# Designing an antibody Fv against ribosome-binding factor A

This site on bacterial ribosome-binding factor A poses a mixed chemical problem. Its helices carry arginines, acids and glutamines, while the neighboring loops expose hydrophobic side chains. A binder has to cover the oily parts without leaving buried charges or polar groups unpartnered.

Target sequence: MLDYKRTDRIGALMQREISDILQRQIKDPRVGFCTVTHVEVSNDLRHAKVRVSIMGDENQRQNSMAGLKNAAGFIRREIGQRLSLRYTPEIRFIRDKSVDYILTVDKLLKEIETEYGKGARVKKLY

Starting Fv: VH: EVQLQQFGAELVKPGASVKISCKASGYTFTKYFMDWVKQSHGKSLEWIGDIWVVTDSTVYNQKFKGKATLTVDKSSSTAYMELRSLTSEDTAIYYCARVYNMWFNHWGQGTSVTVSS VL: DIVMTQSPSSLSVSAGEKVTMSCKSSQSLLSPDKKNNFLAWYQQKPGQPPKLLISGASTRASGVPDRFTGSGSGTDFTLTISSVQAEDLAVYYCQNSRRSPYTFGAGTKLELK

This is the structural model for those sequences.
């Protein structure tokens, strides 16, 4: 059983390197502005969930997700070489919707301020 | 339009430190790496390092570890590089550059640092 | 570190001549899927920051005239200017974009006779 700290460190290293690959080495024009927000590596080190925040409308988001899916094999091979891993986790991209959630909460807070006036205090419930 | 604004020149004494800035505009600052490049007079370009703005994660060229420190202020969309223990070998033009679509396609105009002996 | 070696260090040519310049890397810049070379060429005119000229070893950046041609793969790369113009007087740098440190060559200076 792997140390919890070890999988966290591998995840952080992969987040850094995947972000670099997306910025410097992805040629697919479908892949728009993406931010890697988190990488979760399974305890057996065989799988990695890569959470991405994607700018744009829903069509642009769908195109970016398709491009990332097609690039996953390339990114996995590049990661293995960069990190000198004996076995590189399989990579799956998952859309991180937390940015959209934050925007929804911001809208609710603005509606409360408008209805009850400036200075109403509504703490974020998440 | 993407712009990376750097300011002109710094004249500093040996042994001192200098902190130079790069103000970004025209894009979402937190979505991109910021890279720094040194150019000594009449010489080649040297990659100093980069910073992943979202996480403040830095990677340095080994040659510049202990010399350069890269930071960002996300609220002002400004990247910084501090150079310490300056010697005449640090006299150079220092560029910030943003990576987009594979390459360094946006560069600041550079800050000239002169270390007087 | 990937060492980038450019040759020659300078070229002196007449306007309209064809020039070639070499960039060699100490390690392959070819992608693991063998579809891409992570090599860039930059042009730097006096008093200016570098400007991206060629990406992916062979793809011209926006606004770059078609007289500039990048070629090569793996460890050996060439920049060719088919008919040199006065405005092409600059130093040309190649760069590794495969792995950090993202190293540059020493440059090839192009001058007119």
């Amino acid at each position: 059983m792997l140390d919890y700290k070890r999988t966290d460190r591998i995840g952080a290293l992969m987040q850094r390197e995947i972000s670099d690959i997306l910025q410097r080495q992805i040629k697919d024009p479908r892949v728009g502005f993406c931010t890697v927000t988190h990488v979760e590596v399974s305890n057996d080190l065989r799988h990695a969930k890569v959470r991405v925040s994607i700018m744009g409308d829903e069509n642009q988001r769908q195109n970016s997700m398709a491009g990332l899916k097609n690039a996953a094999g390339f990114i996995r091979r590049e990661i293995g070489q960069r990190l000198s891993l004996r076995y590189t986790p399989e990579i799956r991209f998952i859309r991180d919707k937390s940015v959209d959630y934050i925007l929804t909460v911001d809208k609710l807070l603005k509606e409360i301020e408008t209805e009850y006036g400036k200075g109403a205090r509504v703490k974020k419930l998440y | 339009e993407v712009q990376l604004q750097q300011f002109g020149a710094e004249l500093v004494k040996p042994g001192a430190s200098v902190k130079i800035s790069c103000k970004a505009s025209g894009y979402t600052f937190t979505k991109y790496f910021m890279d720094w490049v040194k150019q000594s007079h009449g010489k080649s370009l040297e990659w100093i390092g980069d910073i992943w703005v979202v996480t403040d994660s830095t990677v340095y060229n080994q040659k510049f570890k202990g010399k350069a420190t890269l930071t960002v202020d996300k609220s002002s969309s400004t990247a910084y590089m501090e150079l310490r223990s300056l010697t005449s070998e640090d006299t150079a033009i220092y560029y910030c550059a943003r990576v987009y679509n594979m390459w360094f396609n946006h560069w600041g105009q550079g800050t000239s640092v002169t270390v007087s002996s | 570190d990937i060492v980038m070696t450019q040759s020659p260090s300078s070229l002196s040519v007449s306007a309209g001549e064809k020039v070639t310049m070499s960039c060699k890397s100490s390690q392959s810049l070819l992608s693991p899927d063998k579809k891409n070379n992570f090599l860039a060429w930059y042009q730097q005119k006096p008093g200016q920051p570098p400007k991206l000229l060629i990406s992916g070893a062979s793809t011209r950046a926006s606004g770059v005239p078609d007289r500039f041609t990048g070629s090569g793969s793996g460890t050996d790369f060439t920049l060719t200017i088919s008919s040199v113009q006065a405005e092409d007087l600059a130093v040309y740098y190649c760069q590794n974009s495969r792995r950090s440190p993202y190293t540059f060559g020493a440059g090839t200076k192009l001058e007119l006779k």

Every structure and outcome here comes from prediction, and none from experiment. Numbering is sequential along each chain. Binder residues are marked VH or VL, and unmarked residues belong to the target.

In the starting model, VH D35 forms a salt bridge with R24, and VH D50 pairs with R16 and R24. The VL loops lie against Q25, K27 and the helix bearing F74 and E78.

## VH W103R

The first candidate swaps a CDR-H3 tryptophan that has no consistent contact with the target. Predicted affinity rises, and the swap is kept.

The arginine hydrogen-bonds to the backbone of K27. Its long, flexible side chain probably brings a donor to a carbonyl that the rigid indole leaves unused.

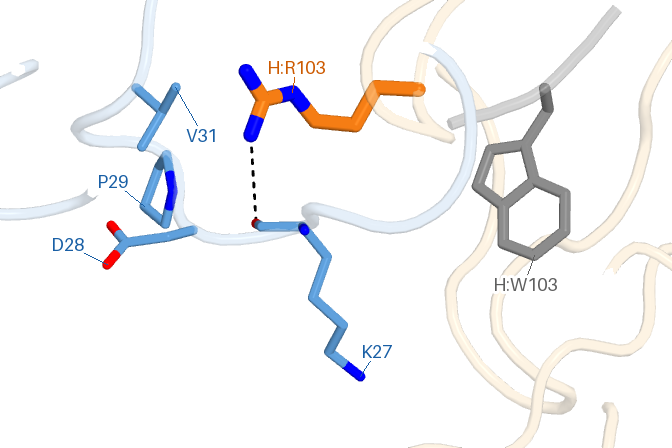
VH W103R near target K27, D28, P29 and V31, with the old binder overlaid on the new pose (old side chain gray, new orange, target blue). Each close-up shows one of several predicted models, with close polar atoms joined by dashes; the text counts only contacts that most of the models share.

## VH K31Y and VL P32S/S97K

VH K31 touches M55 and makes a backbone hydrogen bond to Q23. VL P32 rests against F74, R77 and E78, and VL S97 bonds to Q25 through its backbone. The modelled interaction gets stronger, so all three swaps carry forward.

The tyrosine keeps the Q23 bond and spreads over target F33, C34, M55 and L103, a largely hydrophobic surface that should suit a ring better than a charged amine. The serine bonds to E78 through both backbone and side chain, which proline cannot do. The lysine retains the Q25 bond but brings a positive charge near R24. This candidate cannot separate their contributions.

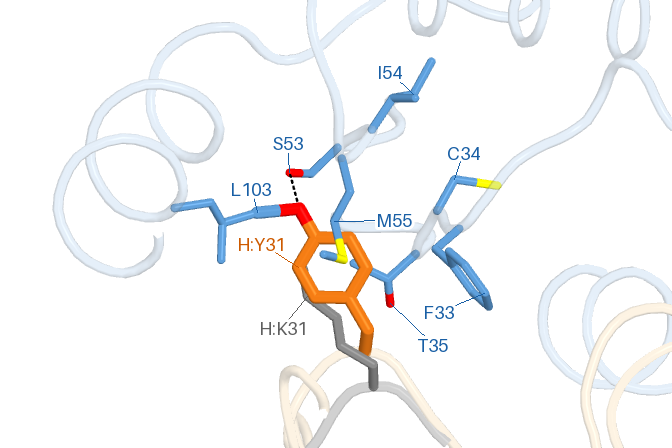
VH K31Y with target F33, C34, T35, M55 and nearby residues.

## VH Y100Q and VL N36T

VH Y100 contacts Q23, G32 and target F33, with a hydrogen bond to the G32 backbone. VL N36 leans on K27. The pair is predicted to stabilize the complex and joins the best design so far.

The glutamine makes no persistent contact, the threonine still touches K27, and VH V99 settles against R24. These contacts do not explain the gain.

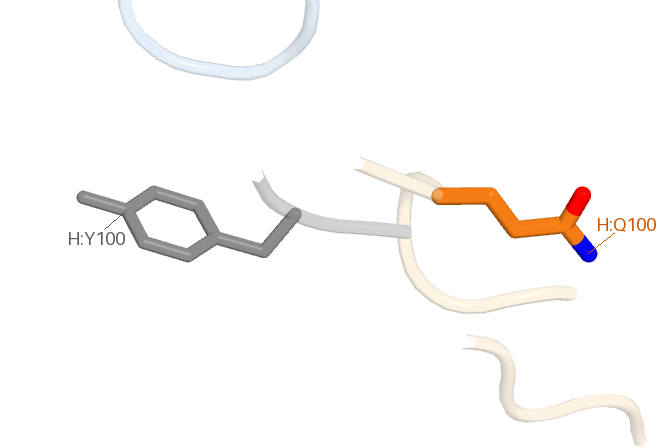
VH Y100Q, with the old binder overlaid on the new pose and no target residue near enough to draw.

## VH D35L and VL S32P/T36I

VH D35 holds its salt bridge to R24, VL S32 bonds to E78, and VL T36 touches K27. Predicted affinity falls sharply, and the candidate is dropped.

The leucine only grazes R24. The proline sits against R77, E78 and Q81 without hydrogen bonds, while the isoleucine stays on K27. VH F33 also loses its hold on R16 and D20. Taking polar partners away from two charged target residues is a likely cause.

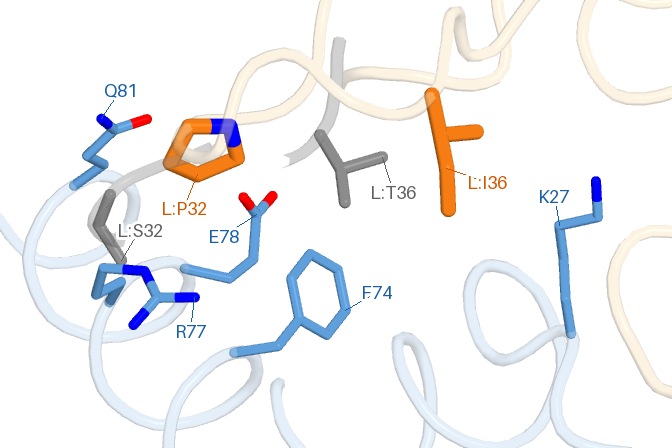
VL S32P/T36I beside target K27, F74, R77, E78 and Q81.

## VL S31T/S32N/R98P

VL S31 brushes F74 and E78, and VL S32 bonds to E78. VL R98 forms a salt bridge with E78, a hydrogen bond with Q81 and a backbone bond with Q25. This candidate underperforms badly in silico and is set aside.

The model finds no reliable binding arrangement, so new contacts cannot be read. Proline cannot reproduce the arginine's side-chain bonds and may distort CDR-L3, but the other swaps could share the blame.

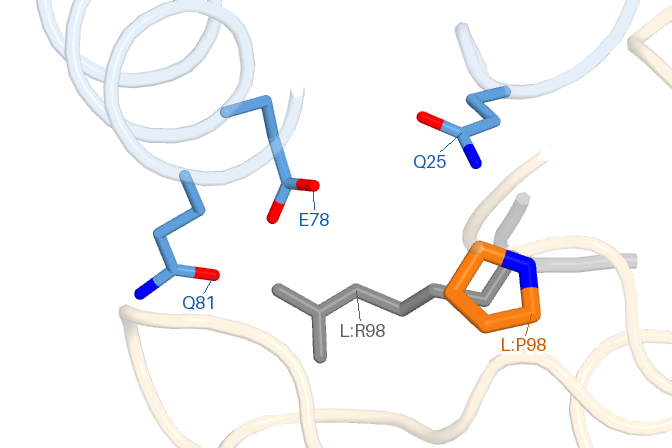
VL R98P, overlaid on the earlier design's pose, near target Q25, E78 and Q81.

## VH Y31I/F33H

VH Y31 covers target F33 and M55, while VH F33 lies along R16, S19, D20 and Q23. The modelled interaction gets weaker, and neither swap is kept.

The isoleucine reaches the same residues as the tyrosine, and the histidine adds hydrogen bonds to R16 and S19. Those bonds may not repay the loss of nonpolar ring surface, though the contacts give no clear answer.

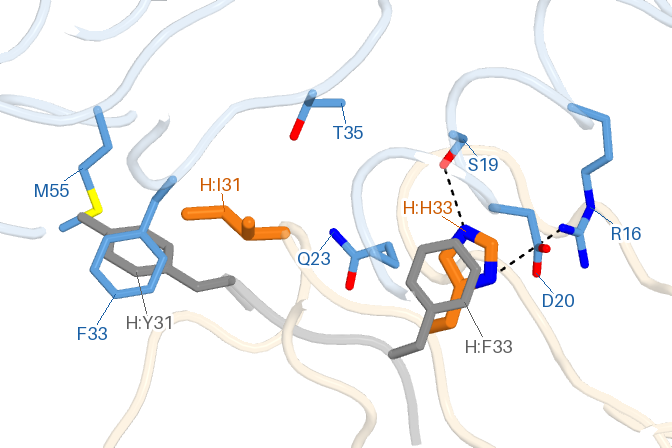
VH Y31I/F33H with target R16, S19, D20, Q23, F33 and M55.

## VH N101Q and VL T36D/R98Y

VH N101 lightly touches Q23 and R24, VL T36 meets K27, and VL R98 engages Q25, E78 and Q81. The combination is predicted to destabilize the complex, so the best design so far stands.

The glutamine bonds to the backbones of Q23 and V31, and the aspartate forms a salt bridge with K27. The tyrosine keeps the Q25 and Q81 bonds, and VL R99 takes over the E78 bridge. Elsewhere, VH F33 loses its bond to Q23 and VH V99 leaves R24. The new polar contacts may simply be too exposed to offset those losses.

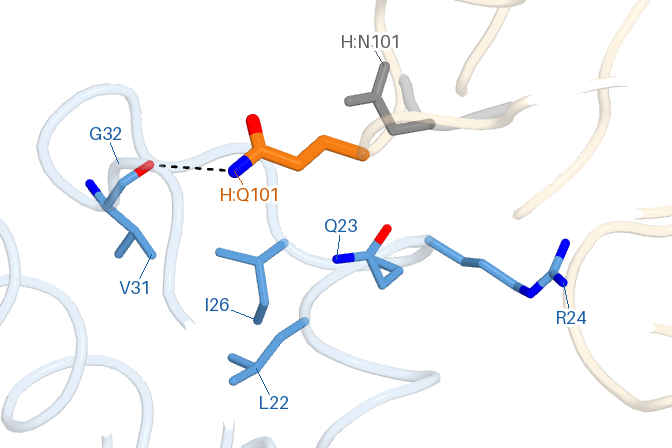
VH N101Q among target L22, Q23, R24, I26, V31 and G32.

## VH Y32L/T55H/F104K

VH Y32 skims Q23 and target F33, while VH T55 and VH F104 have no lasting target contacts. The candidate outperforms the best design so far in silico and replaces it.

The leucine fits against target F33. The histidine reaches the strand, bonding to the V36 backbone and touching T37, while the lysine stays clear of the target. VH Y27, VH T28 and VH Y31 pick up target F33, M55 and C34, respectively. A better-seated CDR-H1 and a new strand contact plausibly explain the gain, though no swap is isolated.

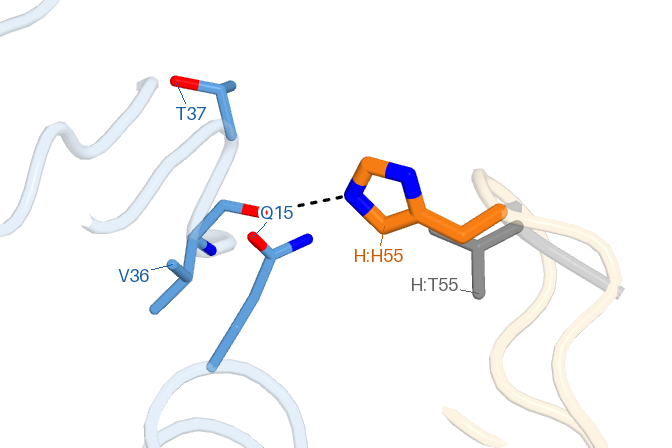
VH T55H beside target Q15, V36 and T37.

## VH L32I

VH L32 sits against target F33, and this swap only moves the branch in its side chain. Predicted affinity falls, so leucine stays.

The isoleucine leaves target F33 and just brushes Q23, although VH R98 now meets that ring. Shape seems to matter beyond hydrophobicity, with branching next to the backbone fitting less well.

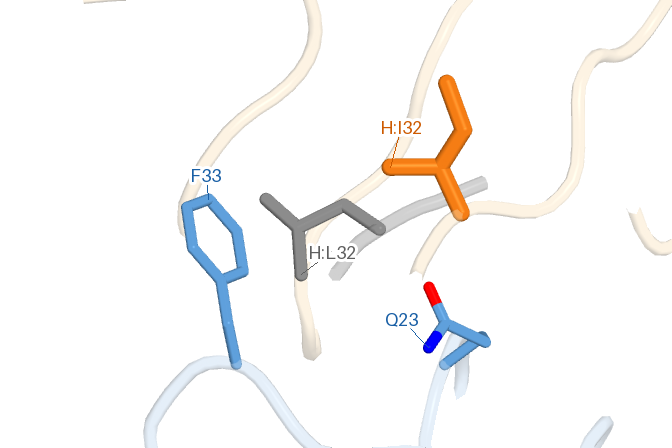
VH L32I with target Q23 and F33.

## VH S57A and VL S32N/Y102F

In the best design so far, VH S57 hydrogen-bonds to R16 and VL S32 to R77 and E78. VL Y102 bonds to D20 while lying against R24. The modelled interaction gets much weaker, and the swaps are discarded.

The asparagine stays well connected to R77, E78 and Q81. However, the alanine loses R16, and the phenylalanine keeps R24 but loses D20. Removing hydroxyls that serve charged target residues is the likeliest cost.

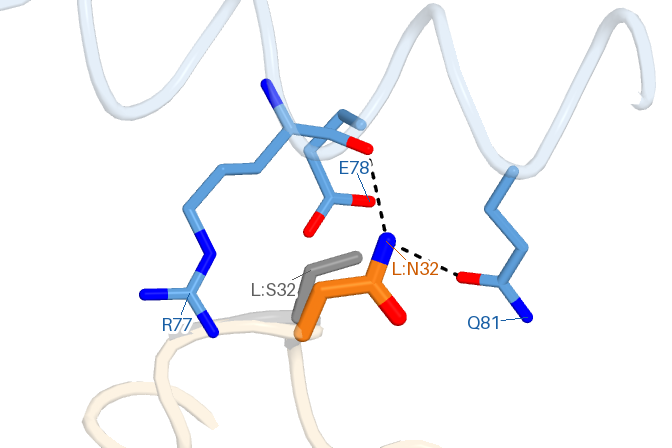
VL S32N against target R77, E78 and Q81.

## VH W52Y/M102E and VL S32P

VH W52 spans Q15, R16, S19 and V36 and hydrogen-bonds to T35. VH M102 runs along Q25, I26 and K27, pairing backbones with I26. VL S32 bonds to R77 and E78. The swaps are predicted to destabilize the complex severely and are not retained.

The tyrosine holds only S19, the glutamate only K27, and the proline makes no hydrogen bonds. Several CDR-H1 contacts also disappear, so the loss is probably shared across the interface.

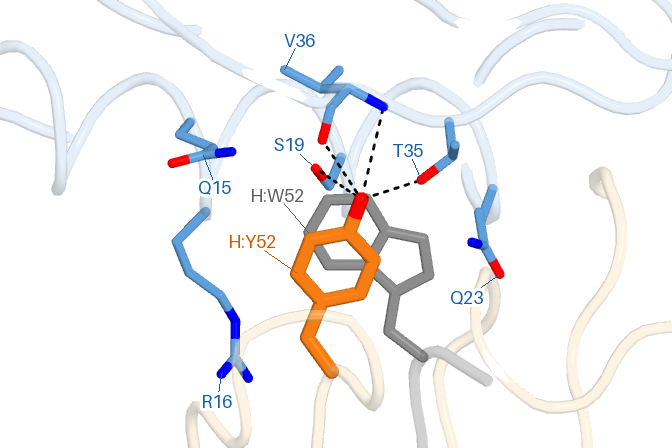
VH W52Y with target Q15, R16, S19, Q23, T35 and V36.

## VH Y31K

VH Y31 now lies across target F33, C34, T35, S53, I54 and M55, with a hydrogen bond to S53 and a backbone bond to Q23. This swap restores the starting lysine. Predicted affinity falls steeply, and the tyrosine remains.

The lysine touches only T35. VH Y27 leaves target F33, and VH W52 and VH H55 lose their bonds to the strand. Because the swap is made alone, it is good evidence that the tyrosine matters, probably by covering this patch and steadying nearby loops.

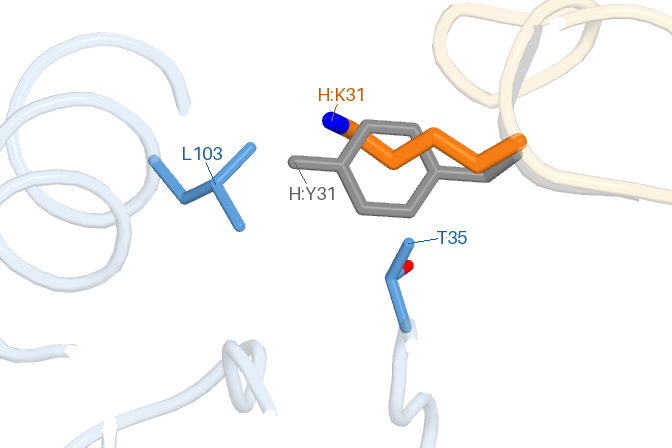
VH Y31K near target T35 and L103, with the old binder overlaid on the new pose.

## VH T30R/W52Y and VL D33Y

VH T30 has no regular target contact, VH W52 links the helix at S19 to the strand at T35, and VL D33 grazes F74, R77 and E78. The candidate underperforms by a wide margin in silico and is dropped.

The binder shifts position. The arginine finds no partner, and VH Y52 bonds to Q15 and S19 but misses the strand. VL Y33 meets I26, A71 and F74, while VH Y31 loses C34 and its S53 bond. The new contacts may come at the expense of CDR-H1 seating.

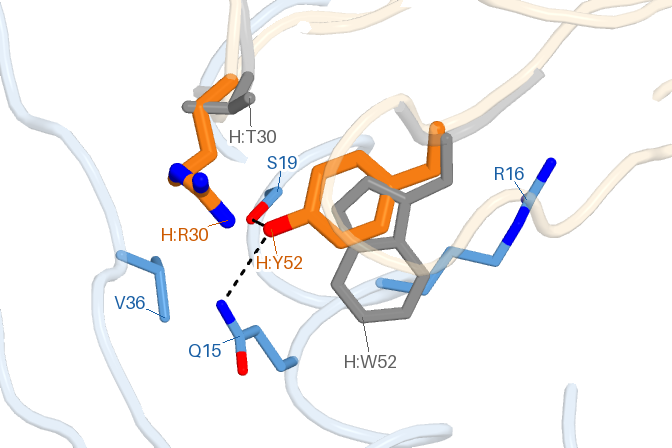
VH T30R/W52Y near target Q15, R16, S19 and V36, with the old binder overlaid on the new pose.

## VH D35R/W52F and VL R98F

VH D35 pairs with R24, VH W52 bonds to T35, and VL R98 bonds to Q25 and Q81. The modelled interaction gets far weaker, leaving the best design so far unchanged.

No trustworthy pose emerges. An arginine facing R24 would turn attraction into repulsion, and neither phenylalanine side chain can hydrogen-bond, but these explanations rest on chemistry alone.

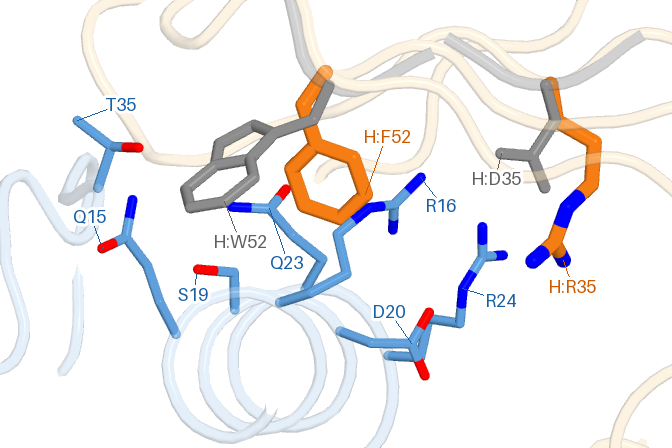
VH D35R/W52F, overlaid on the earlier design's pose, near target R16, S19, D20, R24 and T35.

## VH F33T/W52P

VH F33 and VH W52 together cover the helix from Q15 to Q23. Predicted affinity falls, and both rings are retained.

The threonine reaches only Q23, and the proline has no stable contact. VH H55 moves toward Q15 and S19, perhaps compensating in part. The loss is milder than in the other candidates that replace VH W52, which suggests that their companion swaps contribute to their larger falls.

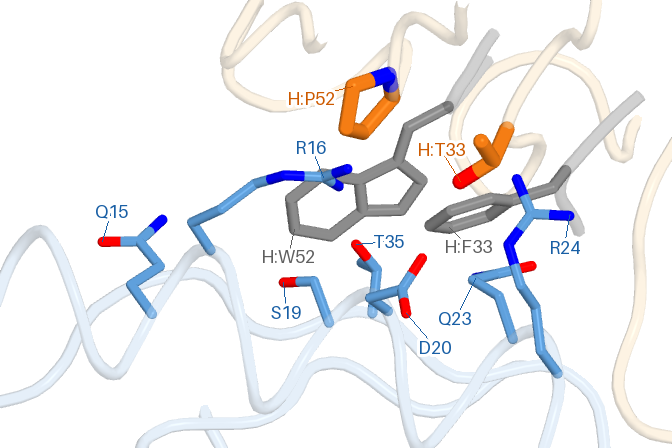
VH F33T/W52P with target Q15, R16, S19, D20, Q23, R24 and T35.

## The resulting design

The best design overall carries VH K31Y/Y32L/T55H/Y100Q/W103R/F104K and VL P32S/N36T/S97K. Its predicted affinity is far above that of the start, and its interface is modelled with confidence.

Final Fv: VH: EVQLQQFGAELVKPGASVKISCKASGYTFTYLFMDWVKQSHGKSLEWIGDIWVVHDSTVYNQKFKGKATLTVDKSSSTAYMELRSLTSEDTAIYYCARVQNMRKNHWGQGTSVTVSS VL: DIVMTQSPSSLSVSAGEKVTMSCKSSQSLLSSDKKTNFLAWYQQKPGQPPKLLISGASTRASGVPDRFTGSGSGTDFTLTISSVQAEDLAVYYCQNKRRSPYTFGAGTKLELK

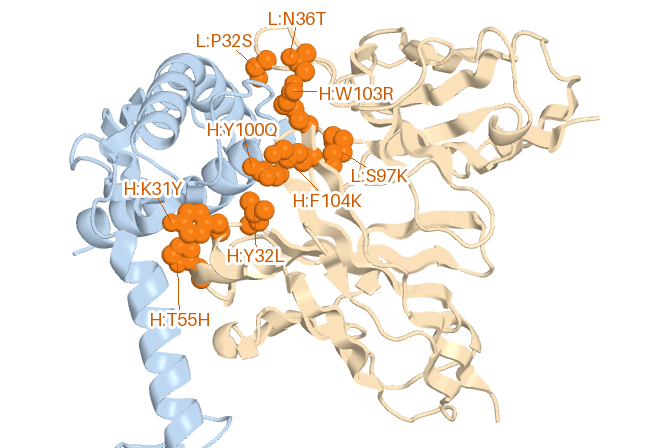
The whole final complex, with the target pale blue, the binder pale orange and side chains that differ from the start shown as orange spheres.

## What this target wants

The predictions favor close coverage of the patch around target F33 and M55, with tyrosine at VH 31 and leucine rather than isoleucine at VH 32. They also favor arginine over tryptophan at VH 103, beside the K27–P29 loop. Single swaps support these three preferences.

The remaining evidence comes from combined swaps. Along the R16–R24 helix, the predictions favor large rings at VH 33 and VH 52, an acid at VH 35, and hydroxyls at VH 57 and VL 102 for R16 and D20. VH D50 also pairs with the arginines, though it is never varied. The favored design places VH H55 at the V36 backbone, VH M102 along Q25–K27, VL S32 at E78 and VL R98 at Q25 and Q81.

The models argue against lysine at VH 31, smaller side chains at VH 33 or VH 52, and removing the partners of R16, D20 and R24. Added hydrogen bonds or salt bridges do not raise predicted affinity in the candidates that give up these contacts.